Side-chain swaps in a minibinder against an FHA domain-containing protein

The target was an FHA domain-containing protein from Bacillota, possibly just one domain of it, with this sequence: MKYWEITHHMQTIRVENRWNSERLYVNGELQDERMGVRSESRLYGRIYNQNQEVEPIKVSIGTYVFRLHCLVFINDRLVFSSVEHS

The 92-residue helical minibinder started as: NIFLKRRMRELKRELVRIILEFFRLNGLDTERYRRALEEILRSDDEEFIFNSLQNAAKVVVAIYRAGGAGRELAEEVSRLFEEYQRAYEAAQ

Predicted structure:
């Protein structure tokens, strides 16, 4: 199982890539899951900002020539990319 | 376990062969895909091999579901990868 874990405002976002599912956890709680064998998925969740306001999470998981990439957006801003720059 | 490791190597070789055959059948046998499959074959990094085979198998299933040819090949890829995964997890 491949996974990515990031910290955002002292909160843990975990993304898992499994053979037959993809999952998004926030602070250990499952917020979204896509079932089935997939070469790409989009997962949606919610997290709190520094003002305790709710912000949306969008996760994009995909493959390029058998390498996984994971992008995490919070409030439409990219906060994590597993893809190496240049 | 020596027997699990030997089976994993056999499954890797068979998976790569069938995945390449599936790509050829669907007009997707590019240099880039061939090089990636060859990298899997020559690697000894078990985590890299597992993740790469999983992703390649997912691509095969996705192409077939989108209307690609090779039902028996795609089904065999799925079965063999599931066996590889069981062996990989048992070897941990």
């Amino acid at each position: 199982m491949k996974y990515w874990e990031i910290t955002h405002h002292m909160q843990t976002i975990r993304v898992e890539n499994r053979w037959n599912s993809e999952r998004l956890y926030v602070n250990g709680e499952l917020q979204d899951e896509r079932m089935g064998v997939r070469s790409e998925s989009r997962l949606y969740g919610r997290i709190y900002n520094q003002n305790q306001e709710v912000e949306p999470i969008k996760v994009s998981i995909g493959t390029y020539v058998f390498r996984l990439h994971c992008l995490v957006f919070i409030n439409d801003r990219l906060v994590f990319s597993s893809v190496e720059h240049s | 376990n020596i027997f699990l490791k030997r089976r994993m190597r056999e499954l890797k070789r068979e998976l790569v062969r069938i995945i390449l055959e599936f790509f050829r059948l669907n007009g997707l046998d590019t240099e880039r895909y061939r090089r990636a499959l060859e990298e899997i074959l020559r690697s000894d990094d078990e985590e890299f091999i597992f993740n790469s085979l999983q992703n390649a198998a997912k691509v095969v299933v996705a192409i077939y579901r989108a209307g690609g040819a090779g039902r028996e090949l795609a089904e065999e890829v799925s079965r063999l990868f599931e066996e590889y995964q069981r062996a990989y997890e048992a070897a941990q």

The site on the target combined loop residues, including Trp19, Val37, Val65 and Phe66, with strand residues such as Asn17, Glu22 and Arg67. All structures and binding changes described here were computed, not measured. Each design was made from the running best.

The first design put isoleucine in place of Glu39 on binder helix 2 and leucine in place of Ala56 on helix 3, which likely disfavored complex formation strongly. Glu39 had formed a salt bridge with target Arg67, and Ala56 had rested against target Phe66. The variant could not be placed reliably, so lost charge pairing and crowding were both only possibilities.

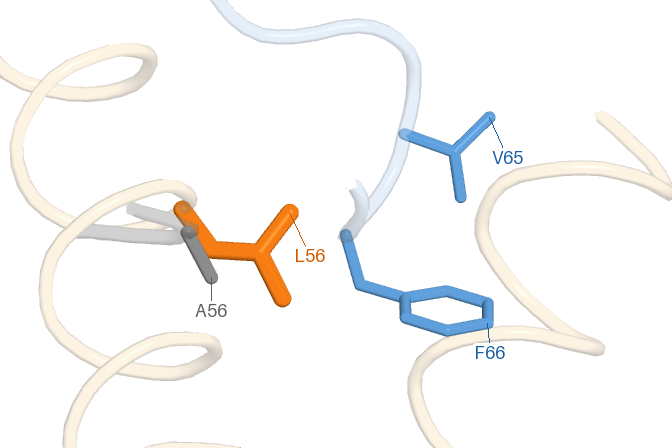
Leucine in place of Ala56 near target Val65 and Phe66, with the old side chain gray, the new one orange and target residues blue. Each close-up shows one of several predicted models, with close polar atoms joined by dashes; the description keeps to bonds found in a majority of the models.

With glutamate in place of Ala56 and arginine in place of Lys58, both on helix 3, binding was predicted to go down sharply. Lys58 had paired with target Glu22, hydrogen-bonded to Asn17 and the Arg18 backbone, and lain against Trp19, Val37, Arg38 and Ser39. No dependable complex emerged. Arginine's broader tip may have fitted poorly, or glutamate may have buried a charge against target Phe66.

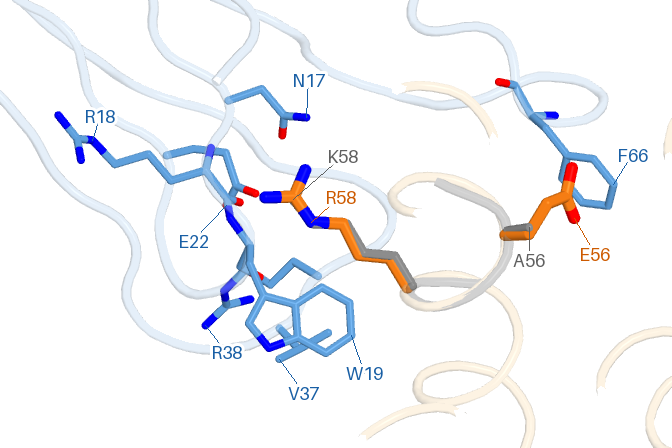
Glutamate in place of Ala56 and arginine in place of Lys58, overlaid on the earlier pose near target Trp19, Glu22 and Phe66.

Our model estimated that serine in place of Asn55, on helix 3, boosted binding. Asparagine had touched target Thr63, Phe66 and Leu68 and hydrogen-bonded to the Phe66 backbone. Serine kept only the Phe66 packing, while binder Gln54 gained a hydrogen bond to target Asn17. Perhaps the smaller residue let the helix settle more comfortably. This became the running best.

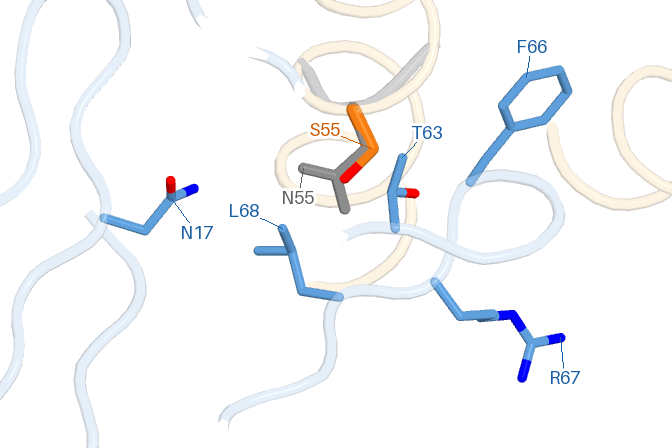
Serine in place of Asn55, with target Asn17, Thr63, Phe66 and Leu68.

Valine in place of Gln85, on helix 4, likely disfavored complex formation and was dropped. Glutamine had grazed target Trp19, whereas valine made no lasting contact, plausibly because it was too short. Binder Gln54 also moved its hydrogen bond from target Asn17 to the Trp19 backbone.

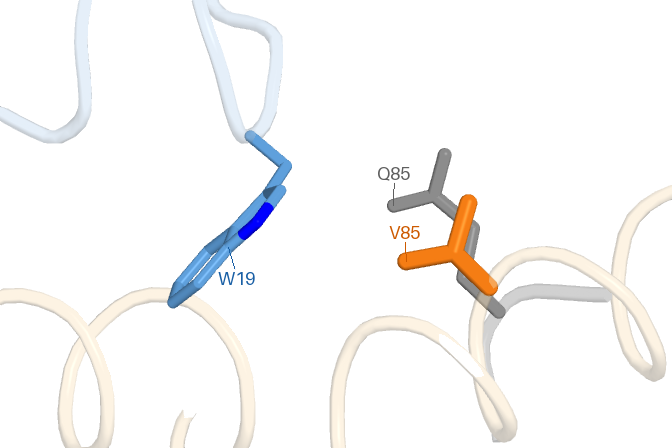
Valine in place of Gln85, with target Trp19.

With histidine in place of Tyr84, on helix 4, binding was expected to go up, and the swap was kept. Neither residue had a steady hold on the target, so the contacts did not explain the gain.

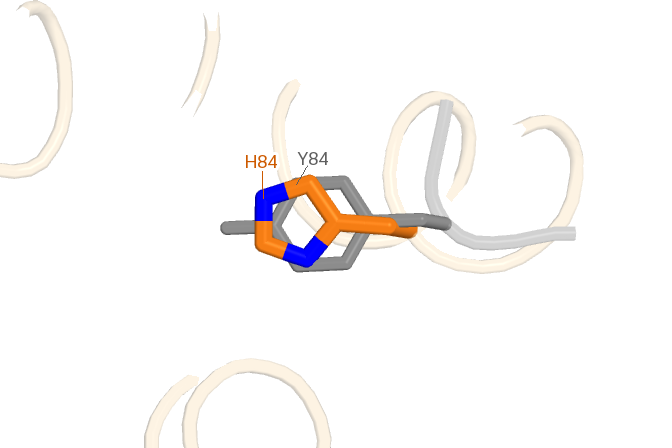
Histidine in place of Tyr84, with no target residue near enough to draw.

The model estimated that alanine in place of Arg6 on helix 1, together with leucine in place of Gln85, strengthened binding. Position 6 engaged the target neither before nor after, but leucine packed against target Trp19, which glutamine had only brushed. Leucine reaches farther than valine and suits helices better, making it a plausible cause, though it was never tested alone. Both swaps were carried forward.

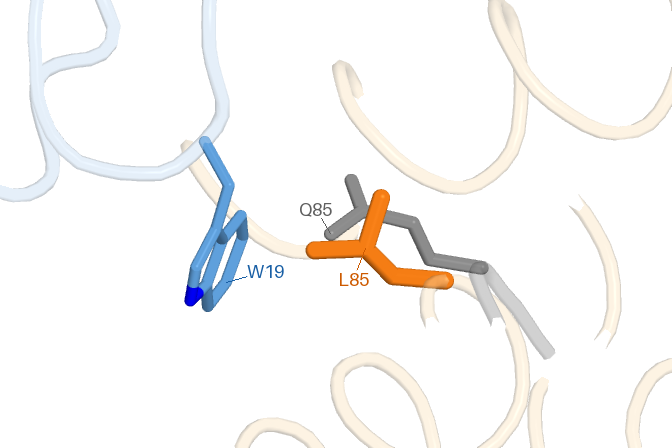
Leucine in place of Gln85, with target Trp19.

Histidine in place of Lys58 likely worked strongly against complex formation. The model found no convincing arrangement for the pair. Shorter and mostly neutral, histidine probably could not reproduce lysine's bonds to target Glu22, Asn17 and Arg18.

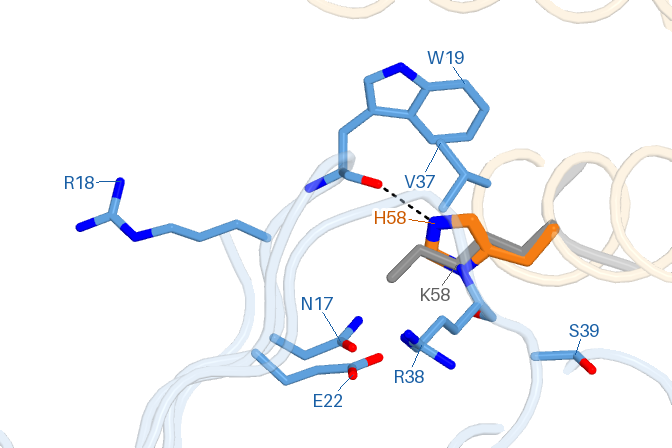
Histidine in place of Lys58, with target Asn17, Arg18, Trp19 and Glu22.

With tryptophan in place of Lys58, binding was predicted to fall steeply, and the binder's placement was again uncertain. A bulky, uncharged ring presumably could not substitute for a slender chain that ran past target Trp19 and delivered a positive charge to Glu22. Lysine stayed.

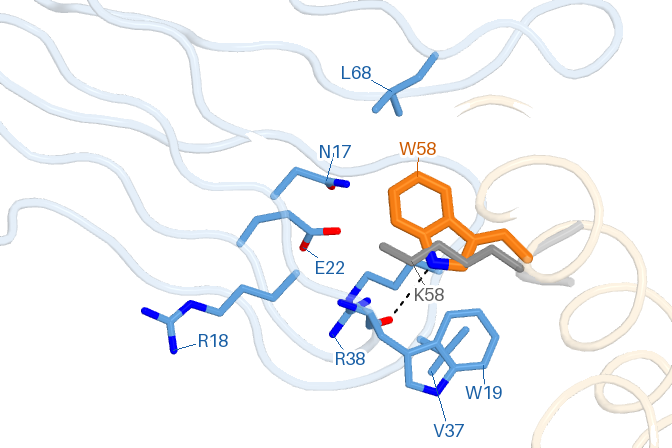
Tryptophan in place of Lys58, with target Asn17, Trp19, Glu22 and Val37.

Our model estimated that tyrosine in place of Phe81, on helix 4, greatly diminished binding. Both rings lay against target Trp19. Elsewhere, binder Arg32 lost its packing with target Tyr64, and binder Gln54 traded a hydrogen bond to the target's Trp19 backbone for one to Asn17. The added hydroxyl may have been hard to bury, but these modest shifts did not explain so large a loss.

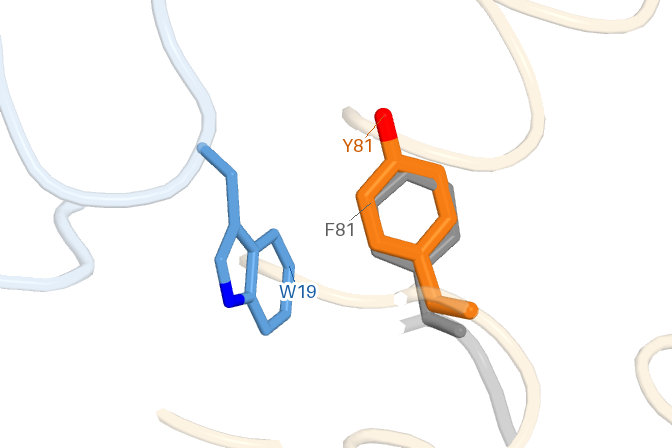
Tyrosine in place of Phe81, with target Trp19.

Tryptophan in place of Glu82, also on helix 4, likely hindered complex formation. It preserved packing with target Trp19 but gave up glutamate's hydrogen bond to it. Binder Leu85 and Arg32 also stopped packing against target Trp19 and Tyr64, respectively. Extra bulk apparently made a poor trade for a polar partner, and Glu82 remained.

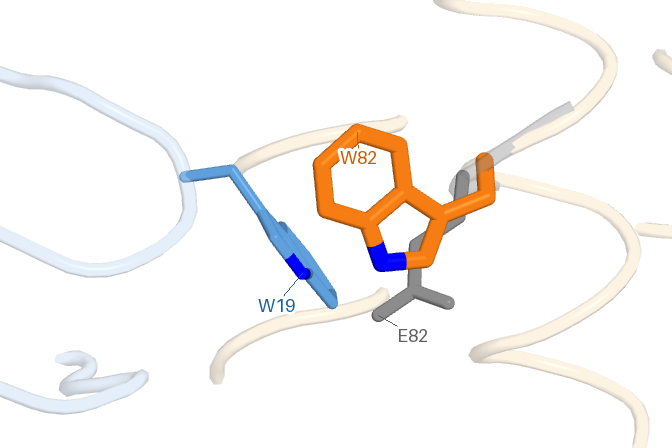
Tryptophan in place of Glu82, with target Trp19.

With tryptophan in place of Ala56, binding was expected to drop sharply. Alanine had sat directly against target Phe66, and the variant yielded no trustworthy complex. Limited room seemed the likely reason, consistent with the earlier paired swaps that put leucine or glutamate here.

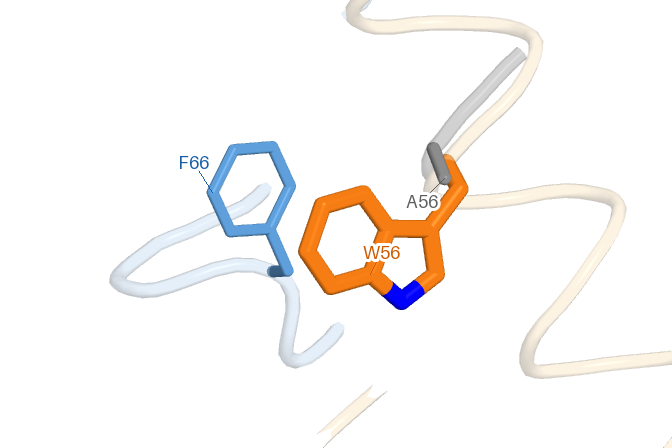
Tryptophan in place of Ala56, with target Phe66.

The model estimated that alanine in place of Arg32 on helix 2, plus leucine in place of Val59 on helix 3, improved binding. Arginine had hydrogen-bonded to target Tyr64 and packed against it and Val65, while alanine merely brushed Val65. Position 59 went from grazing target Ser39 and Thr63 to grazing Ser39 and Phe66. Binder Ser55 gained a hydrogen bond to the target's Phe66 backbone, suggesting a better-seated loop, though neither swap could be credited alone. Both joined the running best.

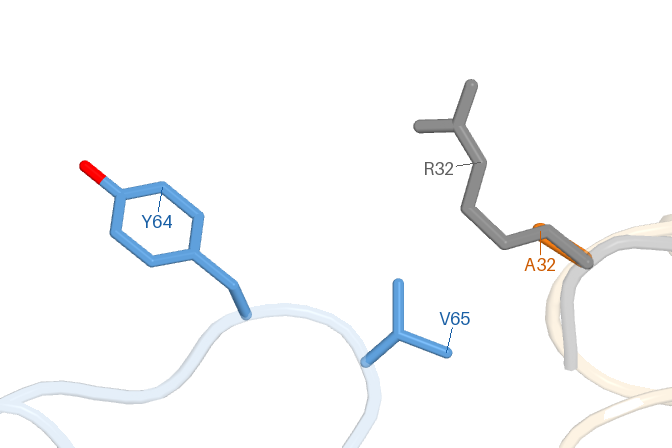
Alanine in place of Arg32, with target Tyr64 and Val65.

Tryptophan in place of Glu39 and threonine in place of Lys58 likely disfavored complex formation heavily. They removed the charged partners of target Arg67 and Glu22, and no reliable binding mode was found. Given the other swaps at position 58, losing lysine may have been enough.

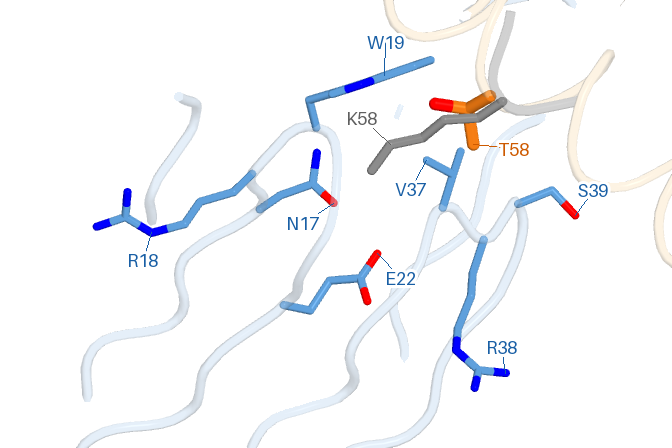
Threonine in place of Lys58, with target Asn17, Trp19, Glu22 and Val37.

With aspartate in place of Ser52 and threonine in place of Ile63, both on helix 3, binding was predicted to rise, and both were kept. Serine had only skimmed target Phe66, whereas aspartate packed against it and formed a salt bridge with target Arg67. Binder Ile40 also closed on Phe66, while binder Glu39 lost its bridge to Arg67 and binder Arg65 lost its hydrogen bond to the target's Val37 backbone. Binder position 63 had no stable target contact either way, so aspartate offered the readier explanation, although it was not introduced alone.

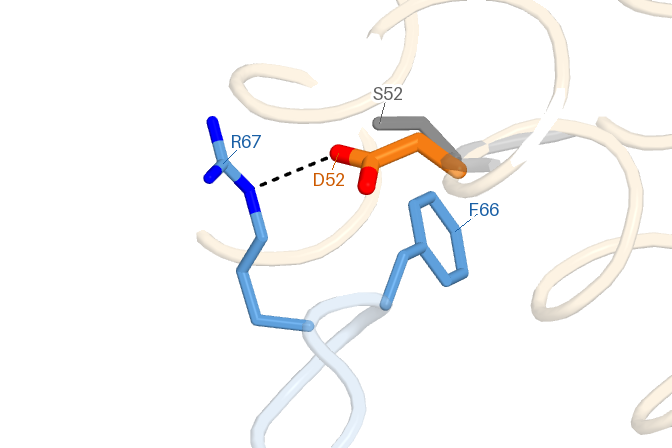
Aspartate in place of Ser52, with target Phe66 and Arg67.

Our model estimated that valine in place of Asp52 weakened binding. Valine still met target Phe66 but could not pair with Arg67. Binder Ile40 lost its Phe66 contact, while binder Ala32 gained packing with target Val65. This supported a role for the negative charge, and aspartate stayed.

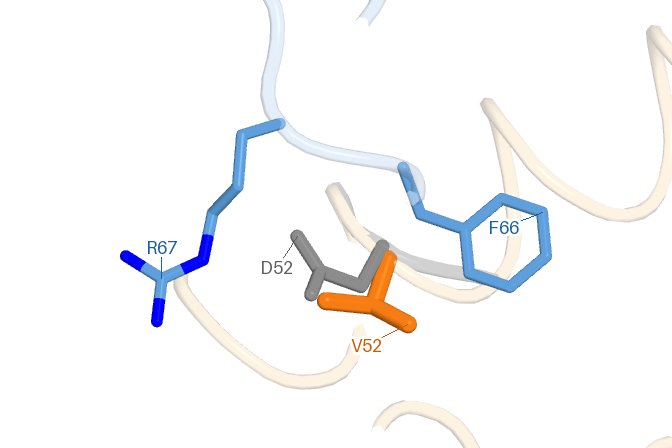
Valine in place of Asp52, with target Phe66 and Arg67.

Methionine in place of Arg65, on binder helix 3, likely left complex formation about the same and was not adopted. Arginine by then only grazed target Val37, so there was probably little to lose. Methionine made no persistent contact, and binder Leu85 lost its packing with target Trp19 at no evident cost.

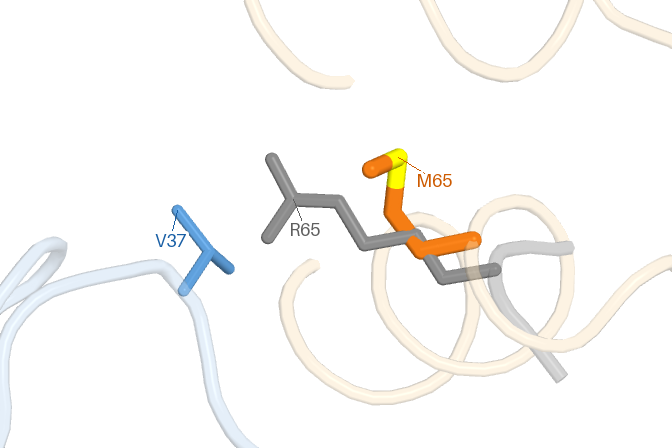
Methionine in place of Arg65, with target Val37.

The overall best carried Ala6, Ala32, Asp52, Ser55, Leu59, Thr63, His84 and Leu85. It had a confidently modelled interface and was predicted to bind far better than the start. Its sequence was: NIFLKARMRELKRELVRIILEFFRLNGLDTEAYRRALEEILRSDDEEFIFNDLQSAAKLVVATYRAGGAGRELAEEVSRLFEEHLRAYEAAQ

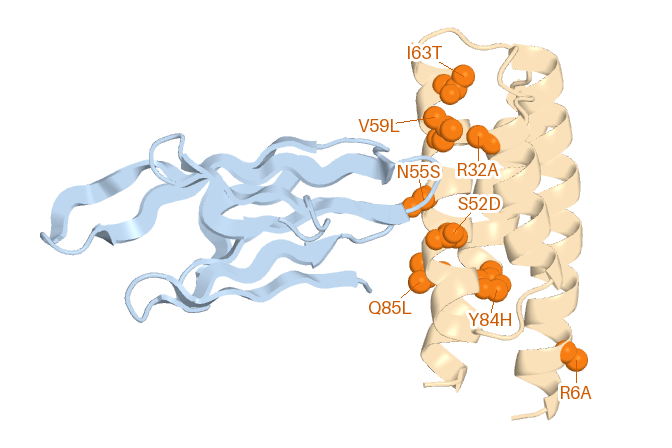
The final complex, with the target pale blue, the binder pale orange and side chains that differ from the start as orange spheres.

Taken together, the predictions favored a binder that enclosed the target's Phe66 and Trp19. Around Phe66, that meant hydrophobic or aromatic side chains at binder positions 23, 33, 36, 37 and 40, small Ser55 and Ala56, and Asp52 to pair with target Arg67. Around Trp19, it meant packing from binder Ala57, Phe81 and probably Leu85, hydrogen bonds from Gln54 and Glu82, and above all Lys58 reaching target Glu22. The predictions argued against replacing that lysine, enlarging position 56, adding a hydroxyl at 81, using valine at 85, or trading the acids at 52 and 82 for hydrophobic residues.